User: The target is an XRE family transcriptional regulator from Methylobacterium, possibly just one domain: MITLTRPVFTPQDLQEVLRVRIEEAGSARVAAAALSVSAAYMLDVRHGRRPASRRLLAALGLELAIVPVEPMEGARHVA

The starting nanobody, numbered sequentially along its chain, is: QVQLVESGGGLVQAGGSLRLSCAASGRTFNITQIGWFRQAPGKEREIVGAIFWDISKTYYADSVRGRVTISRDYAQNTVYLQMNSLKPEDTAVYYCAALDVTGGSYGDYYEAYQYWGQGTQVTVSS

In silico complex, binder last:
Amino acid sequence: MITLTRPVFTPQDLQEVLRVRIEEAGSARVAAAALSVSAAYMLDVRHGRRPASRRLLAALGLELAIVPVEPMEGARHVA
Amino acid sequence: QVQLVESGGGLVQAGGSLRLSCAASGRTFNITQIGWFRQAPGKEREIVGAIFWDISKTYYADSVRGRVTISRDYAQNTVYLQMNSLKPEDTAVYYCAALDVTGGSYGDYYEAYQYWGQGTQVTVSS
Repeated sequence: MITLTRPVFTPQDLQEVLRVRIEEAGSARVAAAALSVSAAYMLDVRHGRRPASRRLLAALGLELAIVPVEPMEGARHVA
Repeated sequence: QVQLVESGGGLVQAGGSLRLSCAASGRTFNITQIGWFRQAPGKEREIVGAIFWDISKTYYADSVRGRVTISRDYAQNTVYLQMNSLKPEDTAVYYCAALDVTGGSYGDYYEAYQYWGQGTQVTVSS
């Protein structure tokens, strides 16, 4: 039997994903176009000023999850 | 399209180490995860572990936990599987596979992966 413990992304992890996407694309404009969002929105999410939509999360291969309320690291929220 | 090419397989003595490479090319900006899988003779293909494409978060099957490490070289779009303390039971064909955005978040099931390498044989002798 194979048992896996998959990692959970924190808001800070998501901000880092977007930072890497911008770095690899060379600009926020190019990275945002690849994800079909505006550069302003992407930068707002990147810097924690706005929450990520479910669409943006899906475009990054992520989804919201329900996790235990006990002390934990890397938890993600369900919208 | 994404193309994946594995390398680094071979014959190794029990207790030895190997590093496998998975070079990704093509439309790689849609990749969300790279998974390493293996298939031993007469067995089902099973996940060894996976790494998220954008950030170095990894997870591993219990059978290999503590003996393998997956990492990515962002400059070369290459993912590595470092295997240590190899056992004869690790003998298998090892595959890398890519999960793109259409595969969602179910990257621990091989049916979710859209792109596959041809595999590389690892043989561990006693």

What is the site like?

Reply: It combines the target's N-terminal stretch, M1 to F9, with helical surfaces spanning D13 to L35 and the turn from A58 to E63, mixing hydrophobic and charged side chains. The starting nanobody has no reliable pose on it. All structures and effects here are computed predictions, unconfirmed by experiment.

User: What does V101P in CDR3 do?

Reply: Computed binding goes up. The nanobody now settles into a pose, with its proline against target A59 and G61. Proline restricts the backbone and may steady the loop, though there is no dependable earlier pose for comparison. This mutant becomes the working design.

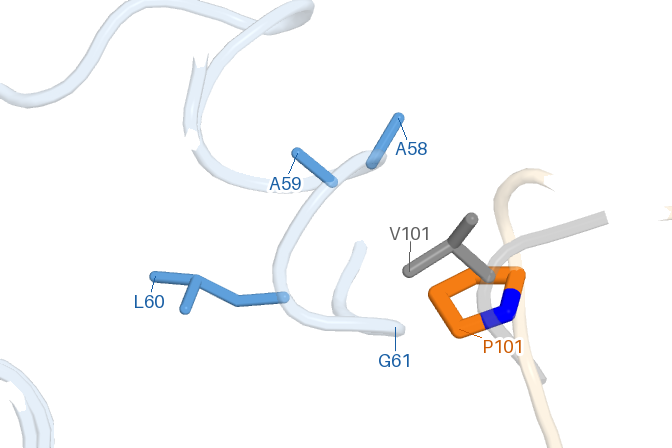
V101P near target A58, A59, L60 and G61, with the old side chain gray, the new one orange and target residues blue. Here and below, any dashes link polar atoms that lie close in one sampled model; a bond that most other predictions lack is treated as absent in the text.

User: And T32V in CDR1?

Reply: Computed binding is essentially unchanged. The similarly shaped threonine and valine both rest on target L60, so the hydroxyl seems unimportant. Binder P101 loses touch with target G61, and the working design keeps T32.

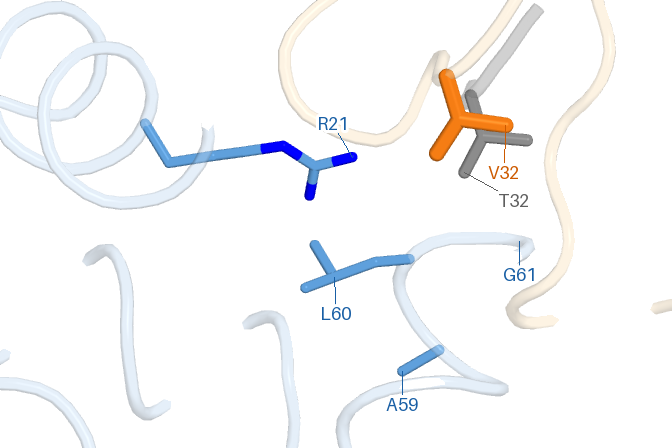
T32V near target R21, A59, L60 and G61.

User: What about F52Y in CDR2?

Reply: The predicted effect is neutral. Either ring lies against target P7 and F9. Tyrosine adds a hydrogen bond to target R6 without evident benefit, so the working design stays as it is.

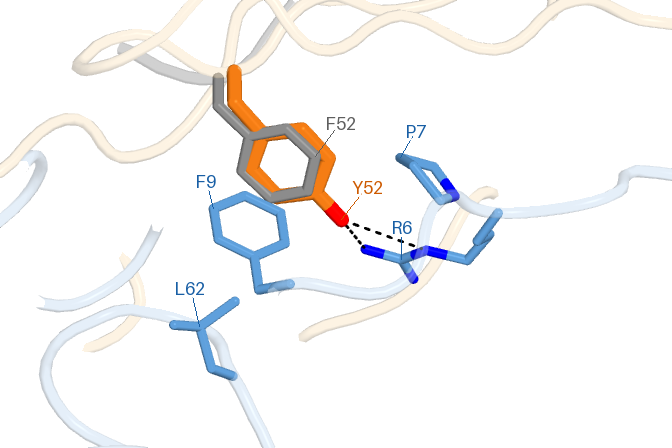
F52Y near target R6, P7, F9 and L62.

User: Suppose it is paired with a CDR1 mutation, as N30D/F52Y?

Reply: That mutant is superior by the score, and both mutations are kept. Binder N30 grazes target A34, whereas D30 has no lasting contact, and ring 52 stays on target P7 and F9. Elsewhere, binder S105 gains hydrogen bonds to target R6 and E63, and binder T32 meets target G61, while some other packing is lost. Since F52Y alone is neutral, N30D probably contributes indirectly, by itself or with the tyrosine.

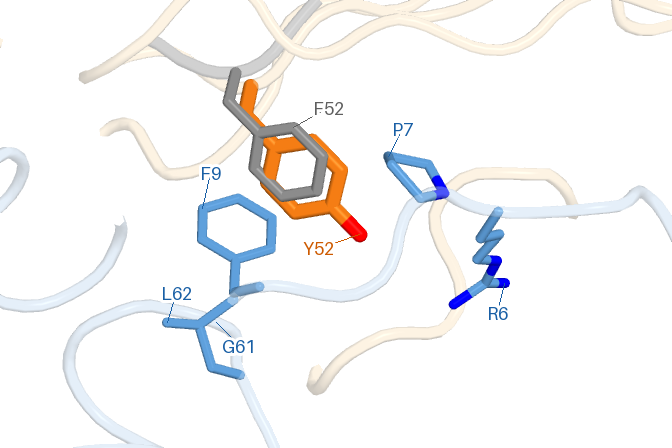
F52Y in the double mutant, near target R6, P7, F9, G61 and L62.

User: How does K57Y in CDR2 fare?

Reply: Computed binding goes down sharply, and no reliable pose remains. The lysine lies along target P7 and F9 and forms a salt bridge with target D13. Tyrosine offers neither that flexible chain nor the charge, which may explain the loss. K57 stays.

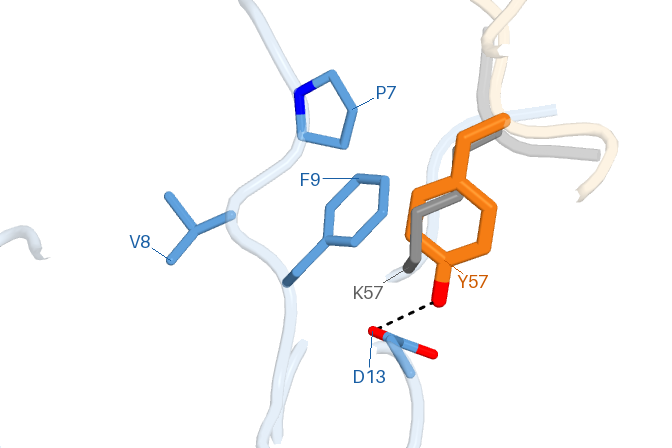
K57Y near target P7, V8, F9 and D13.

User: What happens with Q33L/Y59I, in CDR1 and CDR2?

Reply: The predicted effect is negative, so neither is kept. Binder Q33 only brushes target G61, and leucine finds no steady partner. Binder Y59 covers target L4, R6 and P7, but the shorter isoleucine misses P7. CDR1 also trades the backbone hydrogen bonds from F29 and I31 to target R21 for one from T32. Either mutation could be responsible.

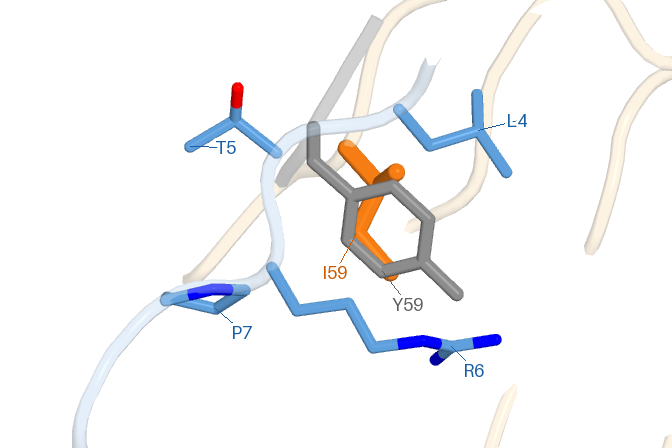
Y59I near target L4, T5, R6 and P7.

User: And S105W in CDR3?

Reply: It is inferior by the score. Like serine, tryptophan hydrogen-bonds to target E63 and, through its backbone, to target R6, so its bulk brings no new partner. Binder K57 gains a hydrogen bond to the backbone of target V8, while binder I31 loses its bond to target R21. These shifts give no clear explanation. The working design retains serine.

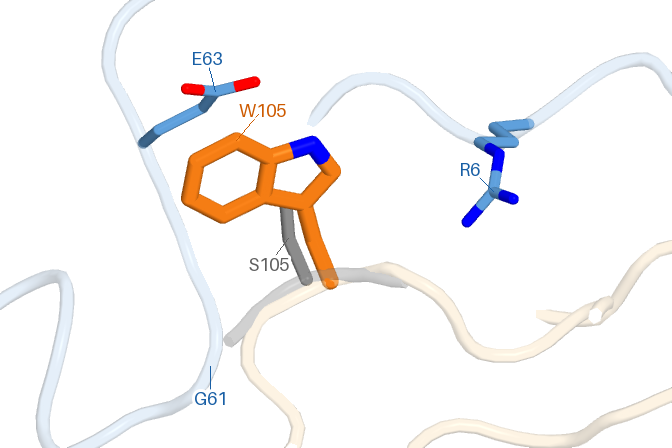
S105W near target R6, G61 and E63.

User: What about its neighbor, with Y106R?

Reply: Computed binding goes up, and R106 joins the working design. The tyrosine hardly reaches target R6, while arginine lies against it. Arginines can stack despite their like charges, and that closer fit may help. The bond from binder I31 to target R21 disappears here too, so it seems dispensable.

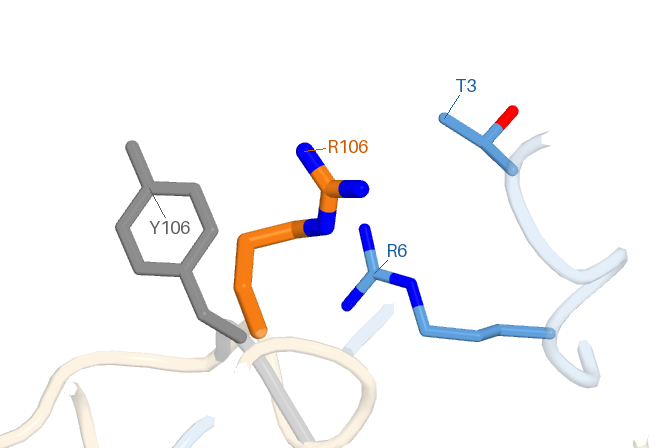
Y106R near target T3 and R6.

User: What does W53D do in CDR2?

Reply: The predicted effect is strongly negative, and the pose becomes uncertain. Tryptophan makes only glancing contact with target E24, too little to explain this. Aspartate might be repelled by that glutamate, or the large ring might support the loop's shape. W53 is retained.

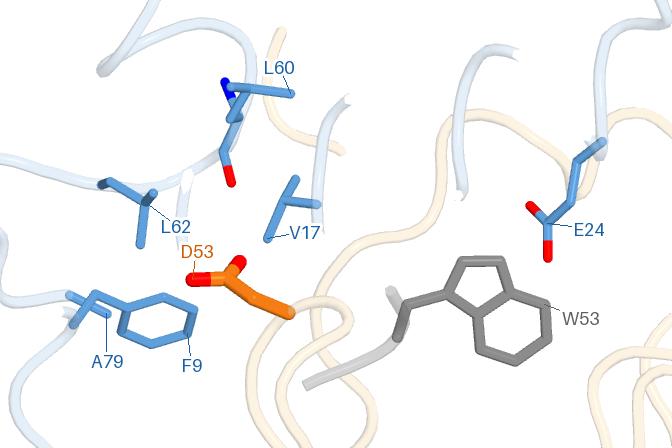
W53D, laid onto the earlier design's pose, near target F9, V17, E24, L60, L62 and A79.

User: How about Y52N?

Reply: This mutant is far inferior by the score and is dropped. In the working design, Y52 touches target P7, F9 and A79, while asparagine reaches only F9. A small polar group probably covers this hydrophobic patch poorly, even though binder D54 gains contact with target V20.

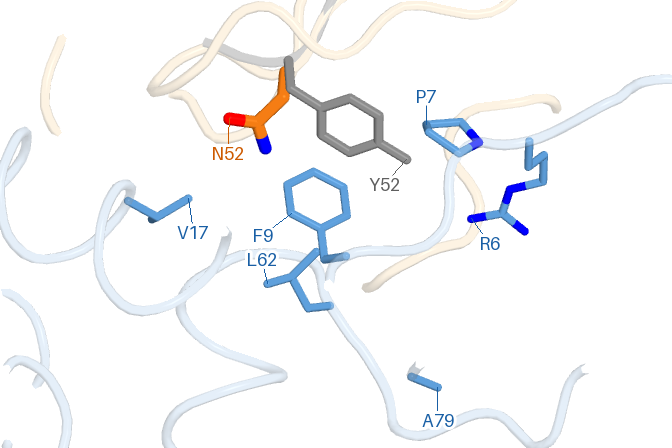
Y52N near target R6, P7, F9, V17, L62 and A79.

User: And a longer side chain, Y52R?

Reply: Computed binding goes down steeply, so tyrosine stays. Arginine keeps target F9 and hydrogen-bonds to the backbone of target L60, but gives up P7 and A79 and brings its charge near target R21. Binder F29 also loses its bond to R21. With phenylalanine and tyrosine interchangeable, and asparagine and arginine both poor, the aromatic ring appears to be what counts.

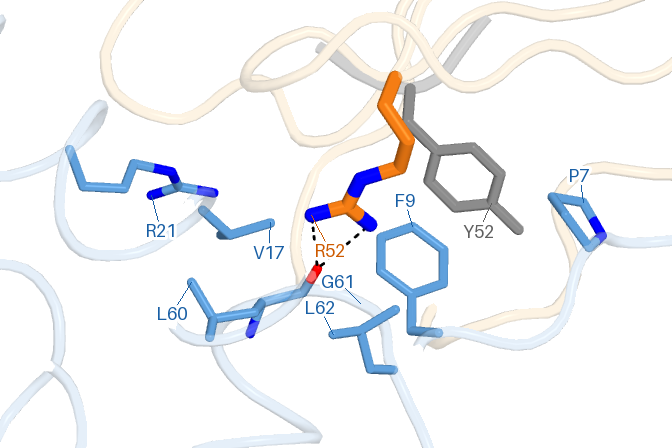
Y52R near target P7, F9, V17, R21, L60, G61 and L62.

User: What comes of D54L/D108V, in CDR2 and CDR3?

Reply: The predicted effect is heavily negative, and both are discarded. Binder D54 touches target V17 and forms a salt bridge with target R21, though it also sits near the like-charged E24. Leucine removes the charge and adds contact with target V20. At binder position 108, valine keeps aspartate's contact with target L4 and adds R6, while binder I47 loses L4. More hydrophobic contact is evidently not enough, but the two mutations cannot be separated here.

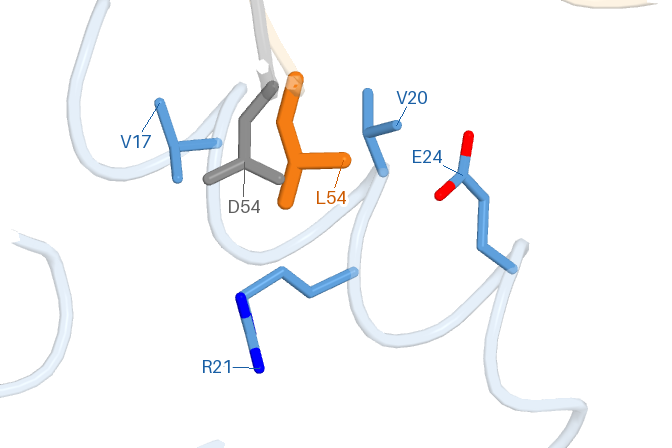
D54L near target V17, V20, R21 and E24.

User: What about I55S in CDR2?

Reply: Computed binding goes down a long way. Isoleucine nestles among target F9, D13, E16 and V17, whereas serine only skims F9 and V17. The small polar side chain probably leaves that space unfilled. I55 remains.

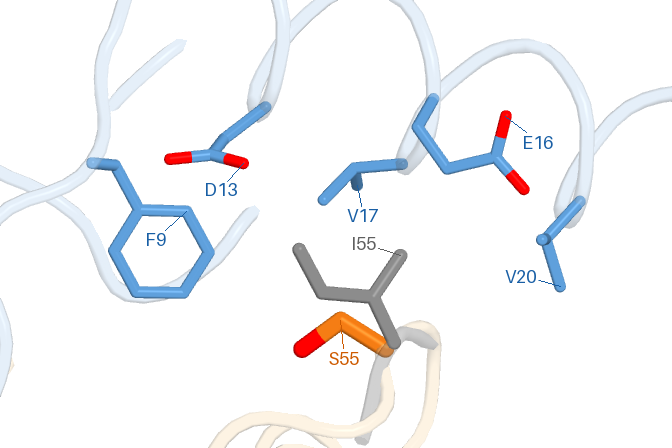
I55S near target F9, D13, E16, V17 and V20.

User: And reversing a charge with R106D?

Reply: It is much inferior by the score, so arginine stays. Aspartate might be expected to attract target R6, yet it scarcely touches it. Tyrosine also makes little contact, so arginine's fit against R6 may matter more than charge pairing, though that does not explain the size of this drop.

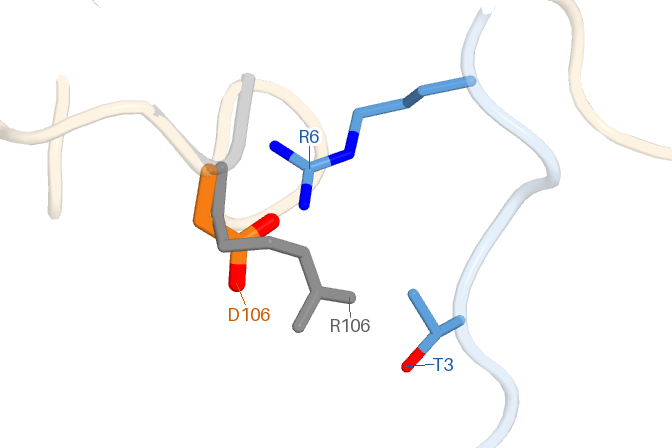
R106D near target T3 and R6.

User: How does I31E/D108V fare, in CDR1 and CDR3?

Reply: The predicted effect is strongly negative, with no trustworthy pose, and neither is kept. Beforehand, binder I31 lightly touches target R21 and binder D108 rests on target L4. D108V appears in two very poor mutants, which casts suspicion on it, but it is never tested alone.

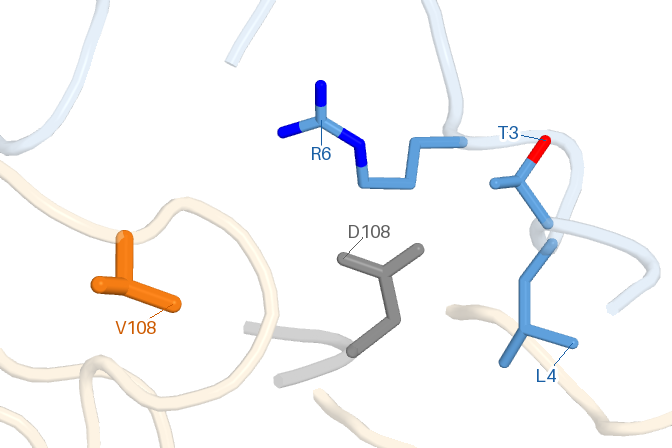
D108V, laid onto the earlier design's pose, near target T3, L4 and R6.

User: What does D54A do?

Reply: Computed binding goes up, and the mutation is kept. Alanine sits against target V17 and V20, giving up the salt bridge to target R21 but also escaping the repulsion from E24. Binder F29 shifts from target A34 onto E24, A25 and V30, while binder T32 leaves target G61. A small nonpolar side chain seems to suit this helix face. Losing the salt bridge is therefore unlikely to explain D54L/D108V by itself, leaving leucine's bulk or D108V as possible causes.

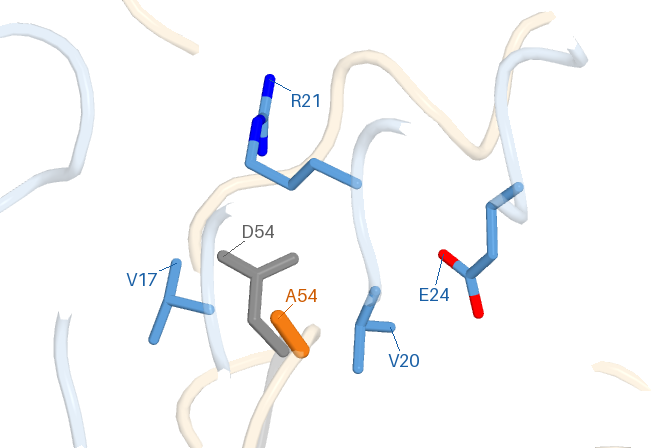
D54A near target V17, V20, R21 and E24.

User: Which design is best overall?

Reply: N30D/F52Y/D54A/V101P/Y106R, which is far superior to the start by the score and has a confidently predicted interface: QVQLVESGGGLVQAGGSLRLSCAASGRTFDITQIGWFRQAPGKEREIVGAIYWAISKTYYADSVRGRVTISRDYAQNTVYLQMNSLKPEDTAVYYCAALDPTGGSRGDYYEAYQYWGQGTQVTVSS

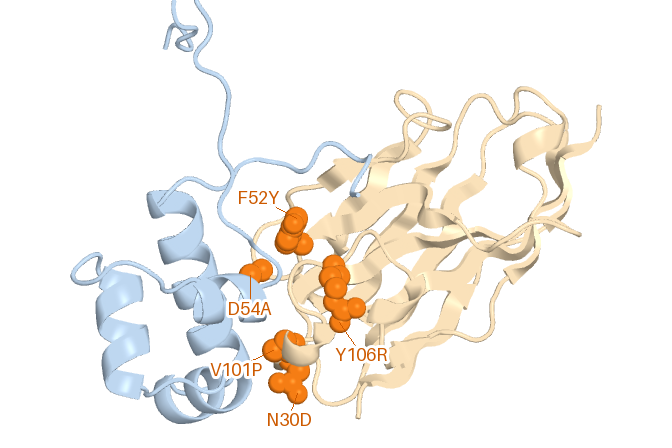
The final complex, with the target pale blue, the binder pale orange and side chains that differ from the start as orange spheres.

User: So what does this target want from a binder?

Reply: The predictions favor a CDR2 that covers the hydrophobic patch around target P7, F9 and V17. That means an aromatic ring at binder position 52, tryptophan at 53, a small alanine at 54 and a hydrophobic isoleucine at 55, with lysine at 57 reaching target D13. In the final model, binder W53 and framework R72 both engage target E24, and binder F29 lies on that helix with its backbone bonded to target R21.

Around target L4 and R6, the model places binder Y59 and D108, the latter in a salt bridge with R6. The predictions also favor proline at binder position 101, against target L35 and A59, and serine at 105, bonded to target R6 and E63. D30 and R106 come with gains in computed binding, although neither has a steady target contact in the final model.

They disfavor losing the ring at binder position 52, serine at 55, tyrosine at 57, tryptophan at 105, and aspartate at 53 or 106. D108V and Q33L/Y59I deserve caution, though the evidence comes only from double mutants. Throughout, an added hydrogen bond or a promising charge pairing is no guarantee of better predicted binding.